# Editing a minibinder against a DinB family protein

The target is a DinB family protein, or possibly one domain of it.

Target sequence: MDIKDELHRKLRAARASFLSRLDGLDEYGLRRPMTPTGTNLLGLAKHLGTMEYGYLGDCVGRPAPEPIPWLEDGSIWDGGDMWATPRESSQQIVAFYRRACEHADASVDVLDLDSPAHVPWWAEGERDTTLGVLLVRMLDETAHHAGHADIVRELVDGLAGPDHDEIDDATWREYLERVQAAADAFRPSASG

The site has two main parts. One runs from the target's Leu71 to Gly79, a mostly helical stretch where hydrophobic Ile76 and Trp77 lie among acidic Glu72, Asp73 and Asp78. The other is a loop carrying Pro120, Trp121, Glu124 and Arg127.

The starting design is a 94-residue minibinder: HRPPESHEEAADLFMRKFLRVAEKHGGVEGPPAELMAAVAEDEEEDEVPLEDIVAFMKQNNREASIPLRKRYRANGFSEEQTDELFAALWKLLR

Predicted complex (target, then binder):
Amino acid sequence: MDIKDELHRKLRAARASFLSRLDGLDEYGLRRPMTPTGTNLLGLAKHLGTMEYGYLGDCVGRPAPEPIPWLEDGSIWDGGDMWATPRESSQQIVAFYRRACEHADASVDVLDLDSPAHVPWWAEGERDTTLGVLLVRMLDETAHHAGHADIVRELVDGLAGPDHDEIDDATWREYLERVQAAADAFRPSASG
Amino acid sequence: HRPPESHEEAADLFMRKFLRVAEKHGGVEGPPAELMAAVAEDEEEDEVPLEDIVAFMKQNNREASIPLRKRYRANGFSEEQTDELFAALWKLLR
């Protein structure tokens, strides 16, 4: 078994899982902040695309072939990679993510796991690294945010995936009540 | 040396170097991008290297920007000039 092929396969699977959570939503559903810190689906796509170009592009000596506006104007310092502006359509952001993924795939195809890489923003002594480390890092980031996207999607419109969507609302409400009751046993003033 | 331990410390360290370099290049009234380029090319040794300061700030860029923006504004830069400085700063460790 070739570990590079397995890592790459898992990264592609995580990307597909993430993207599937954007299907079927209108622009508002894609952009709605669903947590107090602003987490939203389209922002996650923008962020992940930026990371694909960074870790599996710039850092492995294959510069991103396009300018990245939120890096160029510095808005990333204020979280500008985590939400789409009204002038950035969802189609543009998803296309950006797909182009970044294609660029990253080309990097993985032509480099070896021990190919040298450099990450200028990592801590001193950790900045010189390898493609293999960055492939693990990118898989970790993508799977992590795919999990966030699962939860955000459910909060936006209740869709949790094929296995869960077959179950009616009344059954879910009953299950949720049991889950809540168990948690209530630990409520600070509850008598469990 | 060790990296900064807080965003306030990082902002203080960065502004010390920034203002020192700005004095060499005509003060803080120069074009923001030219000032940042001068900061990037300055070879004077600092106790904490510029690259370590910037790397620390990039790890939590939203949180790092708050104390640094405050210091830019206190030194007379407009919001637009401050945005230009942040754009230039992001590229410092490319």

Its helices 3, 4 and 5 surround the target's Trp77, and helix 3 also reaches the loop. Each round edits the template, meaning the best design so far. All structures and outcomes here are model predictions, so experiments might show otherwise.

## Round 1: N61P/D83P

The binder's Asn61, in helix 4, hydrogen-bonds to the backbone of target Ile76 and rests against Trp77. Binder Asp83, in helix 5, sits near the target's similarly charged Asp78. With both changed to proline, predicted affinity rises sharply, and this becomes the template.

Pro61 lies against target Ile76 and Trp77, while Pro83 grazes Asp73. The binder's Arg62 and Ser65 give up packing and a hydrogen bond, respectively, with target Asp78. Relief of charge repulsion and a stiffer backbone could both contribute, but the two edits are not tested separately.

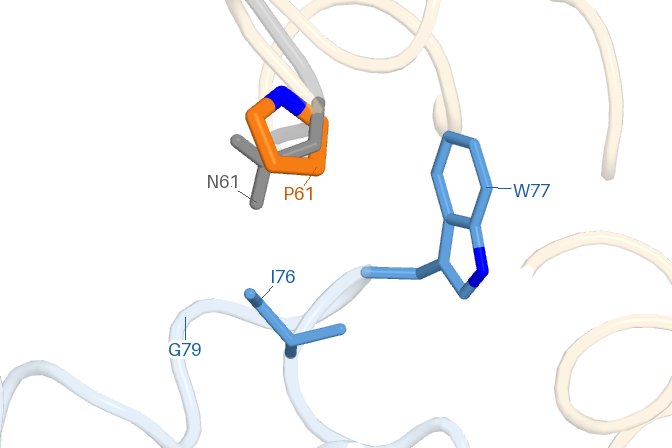
N61P beside target Ile76, Trp77 and Gly79, with the old side chain gray, the new one orange and target residues blue. Each close-up shows one of several predicted models, with close polar atoms joined by dashes; some don't hold up in repeat predictions, and the text doesn't count them.

## Round 2: R62M

Arg62, in the binder's helix 4, only brushes target Thr37 and the stretch from Ile76 to Gly79. The methionine variant scores far below the template.

The model cannot place it reliably, so there are no new contacts to read. Arginine's positive charge may matter near this acidic stretch even without close packing.

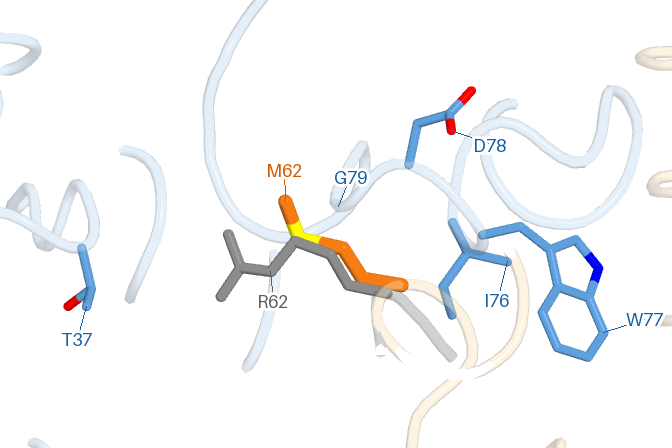
R62M laid onto the template's pose, with target Thr37, Trp77 and Asp78.

## Round 3: F86M

In binder helix 5, Phe86 presses against target Trp77 and hydrogen-bonds to it through its own backbone. Methionine leaves predicted affinity about level, and the template stays.

Met86 keeps both interactions. Elsewhere, binder Arg62 gains contacts with target Trp77 and Asp78, and Lys91 with Glu72, while binder Lys58 and Pro61 lose some packing. A flexible hydrophobic chain seems able to stand in for the ring.

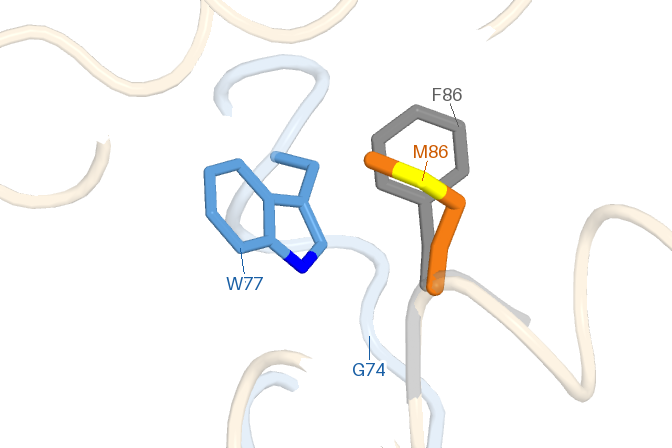
F86M with target Gly74 and Trp77.

## Round 4: F86Y/L89Y

The binder's Phe86 and Leu89 both meet target Trp77 from helix 5. With tyrosine at each, the design is far less likely to bind, by the model.

No dependable pose emerges. Extra bulk and two polar hydroxyls may suit the pocket around that tryptophan poorly, though either edit could be responsible.

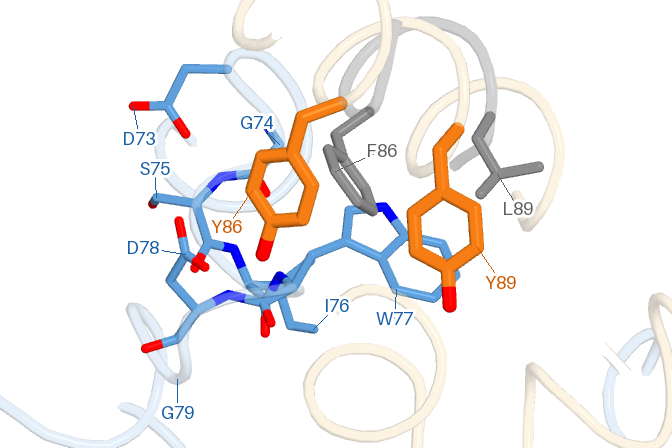
F86Y/L89Y laid onto the template's pose, with target residues Asp73 through Gly79.

## Round 5: R62Y

Tyrosine replaces binder Arg62, which lightly touches target Thr37 and the residues around Trp77. Predicted affinity falls steeply.

The binder adopts a different pose, with Tyr62 against the target's Asp58, Cys59, His118 and Pro120. Like methionine, tyrosine removes a charged, hydrogen-bonding tip that may help hold the original arrangement.

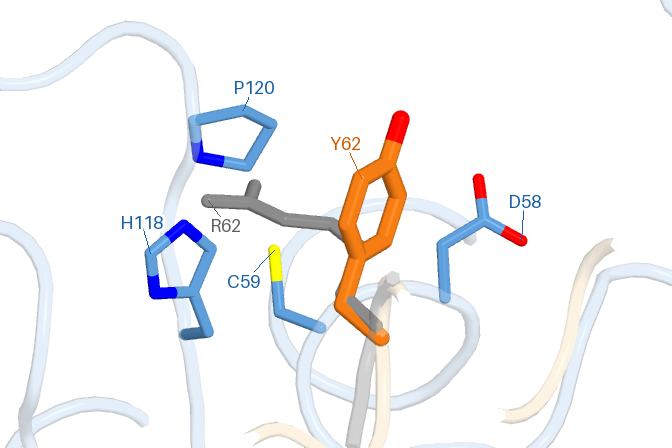
R62Y with the old binder laid onto the new pose, beside target Asp58, Cys59, His118 and Pro120.

## Round 6: S65G

Ser65, in binder helix 4, sits against target Trp77 and hydrogen-bonds to its backbone. The glycine variant is a better predicted binder, so the template now carries N61P/S65G/D83P.

Gly65 hardly meets Trp77, but binder Ala64 now contacts that residue, and Phe86 reaches target Gly74. Glycine usually costs helix stability. Here, removing the side chain may let its neighbors settle closer, outweighing that cost and the lost hydrogen bond.

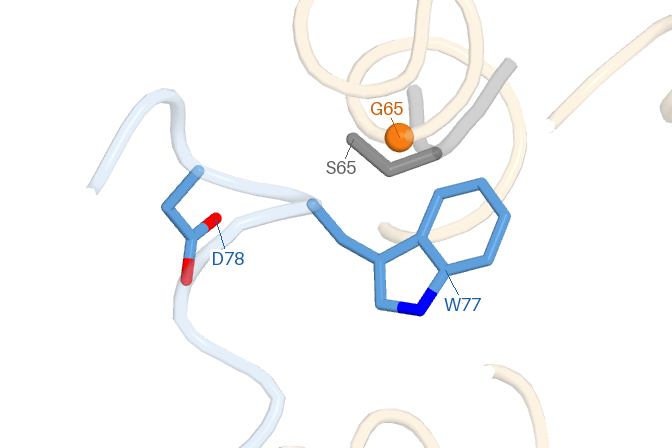
S65G with target Trp77 and Asp78.

## Round 7: K58Q/L89P

The binder's Lys58, in helix 3, and Leu89, in helix 5, both lean on target Trp77. The edited design is a much poorer predicted binder.

Its placement is uncertain. Proline lacks the backbone hydrogen needed within a helix, so distortion of helix 5 is plausible, but a contribution from K58Q cannot be excluded.

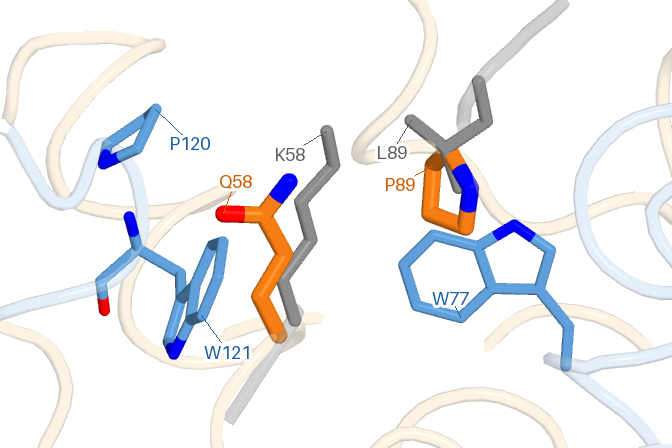
K58Q/L89P laid onto the template's pose, with target Trp77, Pro120 and Trp121.

## Round 8: P61L/R62K

Binder Pro61 contacts target Ile76 and Trp77. In this template, its neighbor Arg62 hydrogen-bonds to the backbone of target Thr37 and rests on Gly79. Replacing both gives a design that is far inferior by the score.

The model finds no convincing pose. Lysine preserves the charge, so the cause may be the loss of arginine's reach and bonding geometry, of proline's rigidity, or of both.

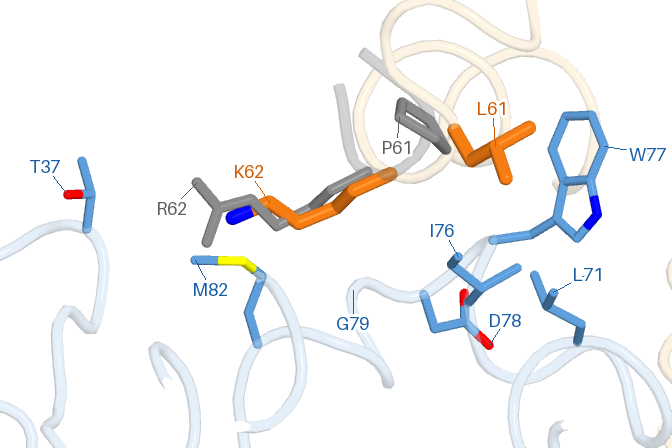
P61L/R62K with target Thr37, Ile76, Trp77 and Gly79.

## Round 9: A55M/F86L

Ala55, in binder helix 3, touches target Trp121, while Phe86 lies against target Gly74 and Trp77. This pair of edits scores below the template.

Met55 still meets Trp121, and Leu86 keeps Trp77 but not Gly74. Binder Arg69 and Lys91 gain contacts, yet Gln59 loses its packing against Trp121. Methionine may crowd the target loop, although this round alone cannot separate the edits.

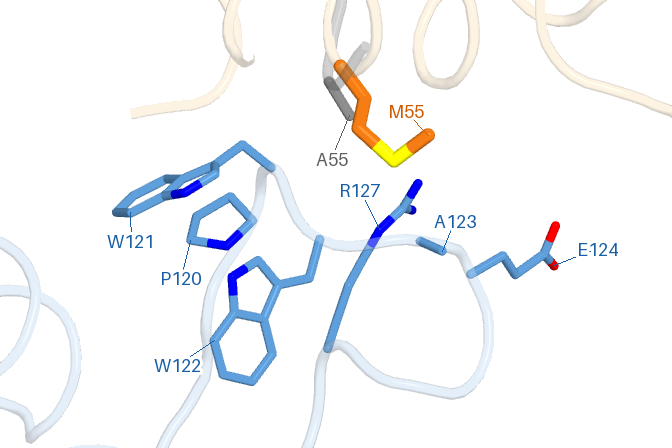
A55M with target Pro120, Trp121, Glu124 and Arg127.

## Round 10: A55Y

Tyrosine takes the place of binder Ala55, whose methyl group rests on target Trp121. By the model, the result is less likely to bind.

Tyr55 touches both Pro120 and Trp121 on the target, so lost contact does not explain the decline. A small side chain may simply let helix 3 sit more comfortably against the loop.

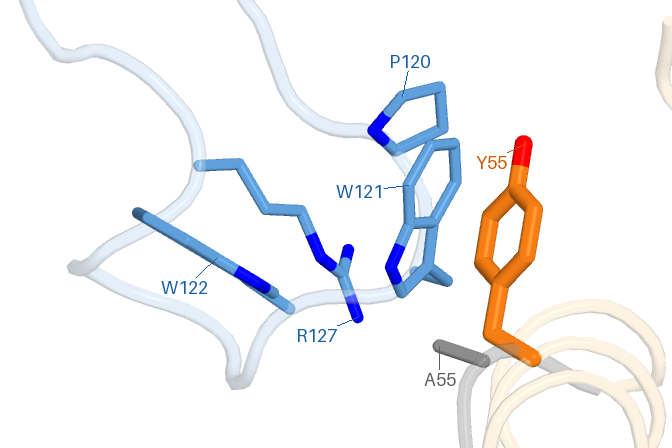
A55Y with target Pro120, Trp121, Trp122 and Arg127.

## Round 11: E47D/K58M

Glu47, in a binder loop, has no lasting target contact, and Lys58 lies along target Trp77. The variant scores about even with the template and is not carried forward.

Asp47 stays off the interface, while Met58 spans target Trp77 and Trp121. Some contacts appear elsewhere, but binder Trp90 loses its packing with target Ile76 and Trp77. Gains and losses may cancel, and the lysine's charge appears dispensable.

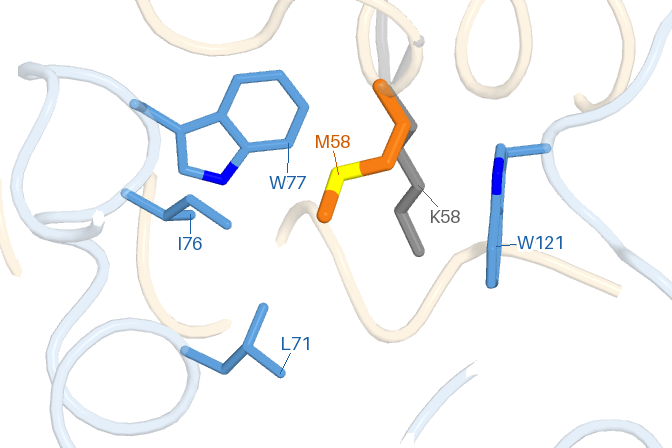
K58M with target Leu71, Ile76, Trp77 and Trp121.

## Round 12: H1D/P61Q

His1, at the binder's N-terminus, skims target Glu124, and Pro61 sits against target Ile76 and Trp77. With these two edits, predicted affinity falls.

Asp1 makes no steady contact, and Gln61 keeps both of proline's partners, so the contacts explain little. Lost rigidity in helix 4 is one possibility, and a new negative charge near Glu124 is another.

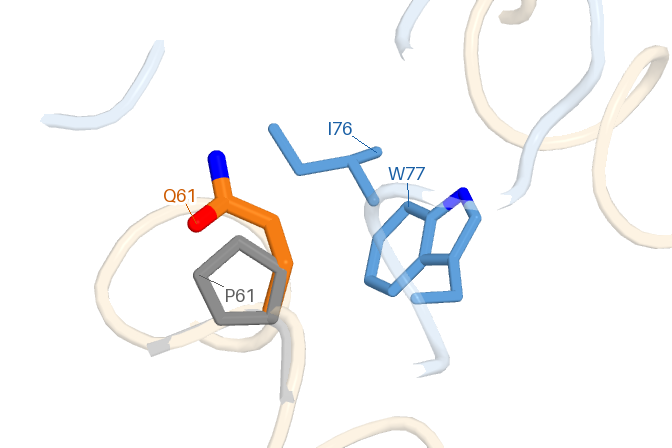
P61Q with target Ile76 and Trp77.

## Round 13: F86L

Binder Phe86, which contacts target Gly74 and Trp77, now becomes leucine with no accompanying edit. The design is about as likely to bind, by the model, and the template stands.

Leu86 loses Gly74 but keeps the packing and backbone hydrogen bond with Trp77, while binder Arg69 adds contacts with target Trp77 and Asp78. Since leucine alone is tolerated, A55M is the likelier cause of the decline in round 9.

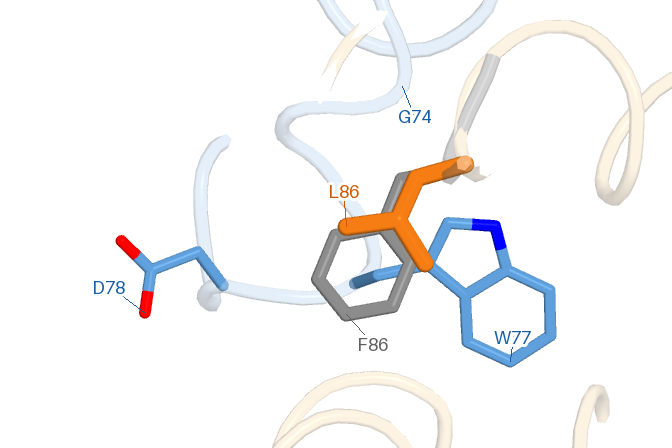
F86L with target Gly74, Trp77 and Asp78.

## Round 14: Q59A

Gln59, in binder helix 3, lies against target Trp121 and hydrogen-bonds to its backbone. Predicted affinity holds roughly steady with alanine, and the edit is not kept.

Ala59 retains only a glancing contact with Trp121. The hydrogen bond may be worth little because water can satisfy the same groups.

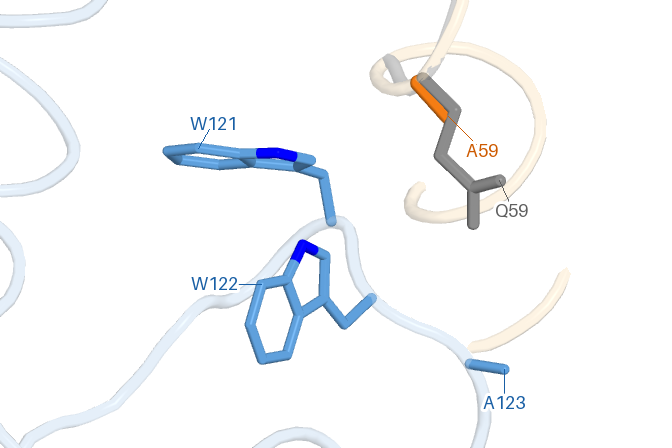
Q59A with target Trp121, Trp122 and Ala123.

## Round 15: F86M/R94I

The binder's Phe86 rests on target Gly74 and Trp77, and its terminal Arg94 just reaches target Pro120. The variant is neither superior nor inferior by the score, leaving the template unchanged.

Met86 keeps both interactions with Trp77, and Ile94 has no stable contact. Binder Lys58 gains target Trp121, and Arg69 adds contacts with Trp77 and Asp78. As in round 3, position 86 seems to work without an aromatic ring.

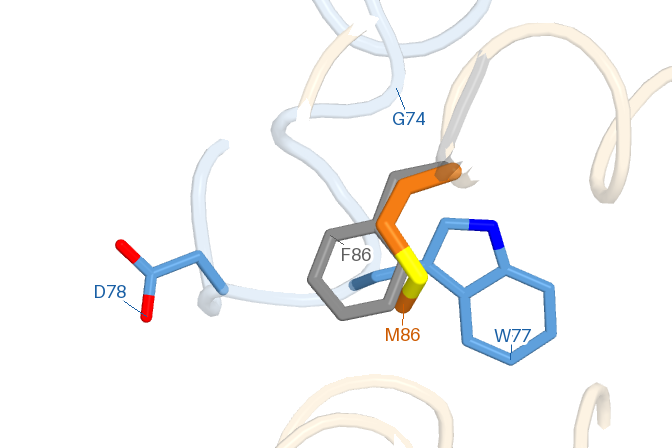
F86M with target Gly74, Trp77 and Asp78.

## Round 16: A37R

Ala37 lies in binder helix 2 and makes no consistent target contact. The arginine variant is a comparable predicted binder and is not adopted.

Arg37 does not engage the target either, which probably explains why its size and charge matter so little.

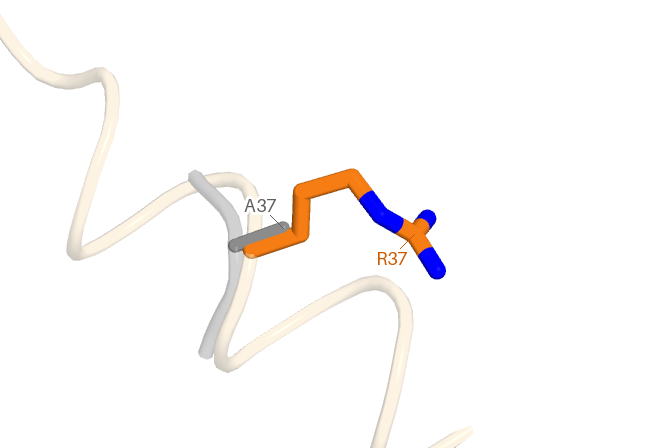
A37R, with no target residue near enough to draw.

## Round 17: K58V/R69K

Binder Lys58 contacts target Trp77, and Arg69, in helix 4, forms a salt bridge with target Asp78. Together the edits give a design that is inferior by the score.

Val58 touches Trp77 and Trp121, Lys69 keeps the salt bridge, and binder Leu93 gains target Pro120 and Trp121. These contacts do not account for the drop. Valine's branching near the backbone may strain the helix, or lysine may pair with aspartate less well than arginine does.

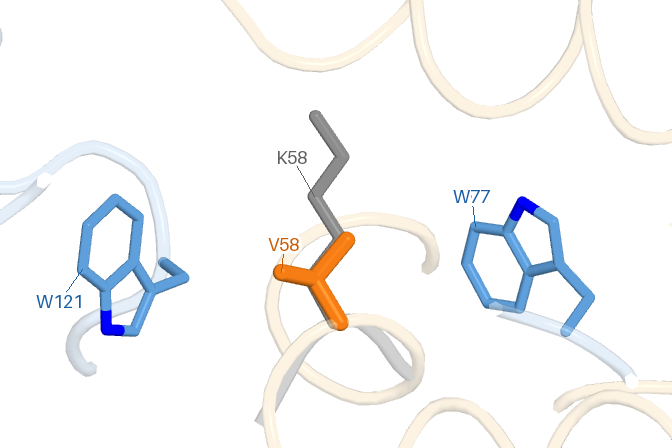
K58V with target Trp77 and Trp121.

## Round 18: A64S

Ala64, in binder helix 4, sits against target Trp77. The serine variant scores about the same as the template, which is retained.

Ser64 makes the same contact, suggesting that either small side chain fits.

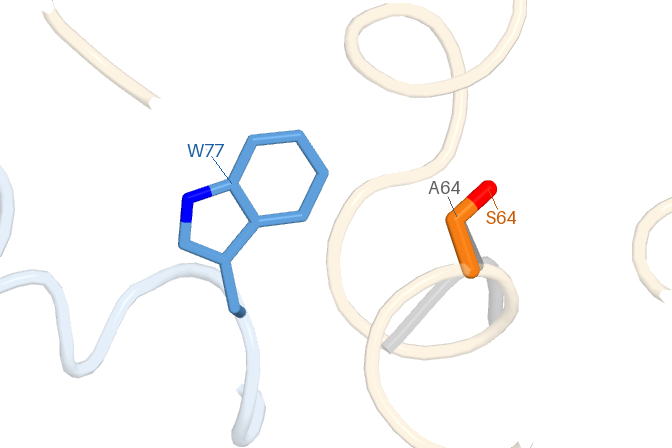
A64S with target Trp77.

## The best design: N61P/S65G/D83P

The template from round 6 ranks highest overall: HRPPESHEEAADLFMRKFLRVAEKHGGVEGPPAELMAAVAEDEEEDEVPLEDIVAFMKQNPREAGIPLRKRYRANGFSEEQTPELFAALWKLLR

It is a far better predicted binder than the start, and its interface is modelled with confidence.

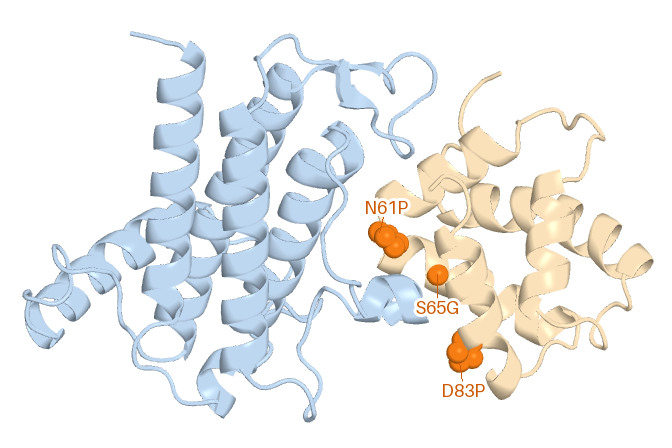
The whole final complex, with the target pale blue, the binder pale orange and the side chains changed by N61P/S65G/D83P as orange spheres.

## What this target wants from a binder

The predictions favor a largely hydrophobic enclosure for target Trp77, built from binder Met57, Lys58, Pro61, Ala64, Phe86, Leu89 and Trp90. Position 86 accepts phenylalanine, leucine or methionine, position 58 tolerates methionine, and position 64 takes alanine or serine. Glycine is preferred to serine at 65. Prolines at 61 and 83 are favored as a pair, which also removes a negative charge near target Asp78.

Around that core, the predictions favor keeping binder Arg62 by the backbone of target Thr37, since every variant replacing it scores far lower. Binder Arg69 pairs with target Asp78, and binder Glu51 and Asp52 pair with target Arg127, though none of these is tested alone. Against target Trp121, a small residue is favored at binder position 55, while the hydrogen bond from Gln59 appears optional.

The predictions argue against bulk at 55 and against methionine or tyrosine at 62. On the less direct evidence of paired edits, they also discourage replacing Pro61, putting tyrosine or proline at 89, and combining K58V with R69K.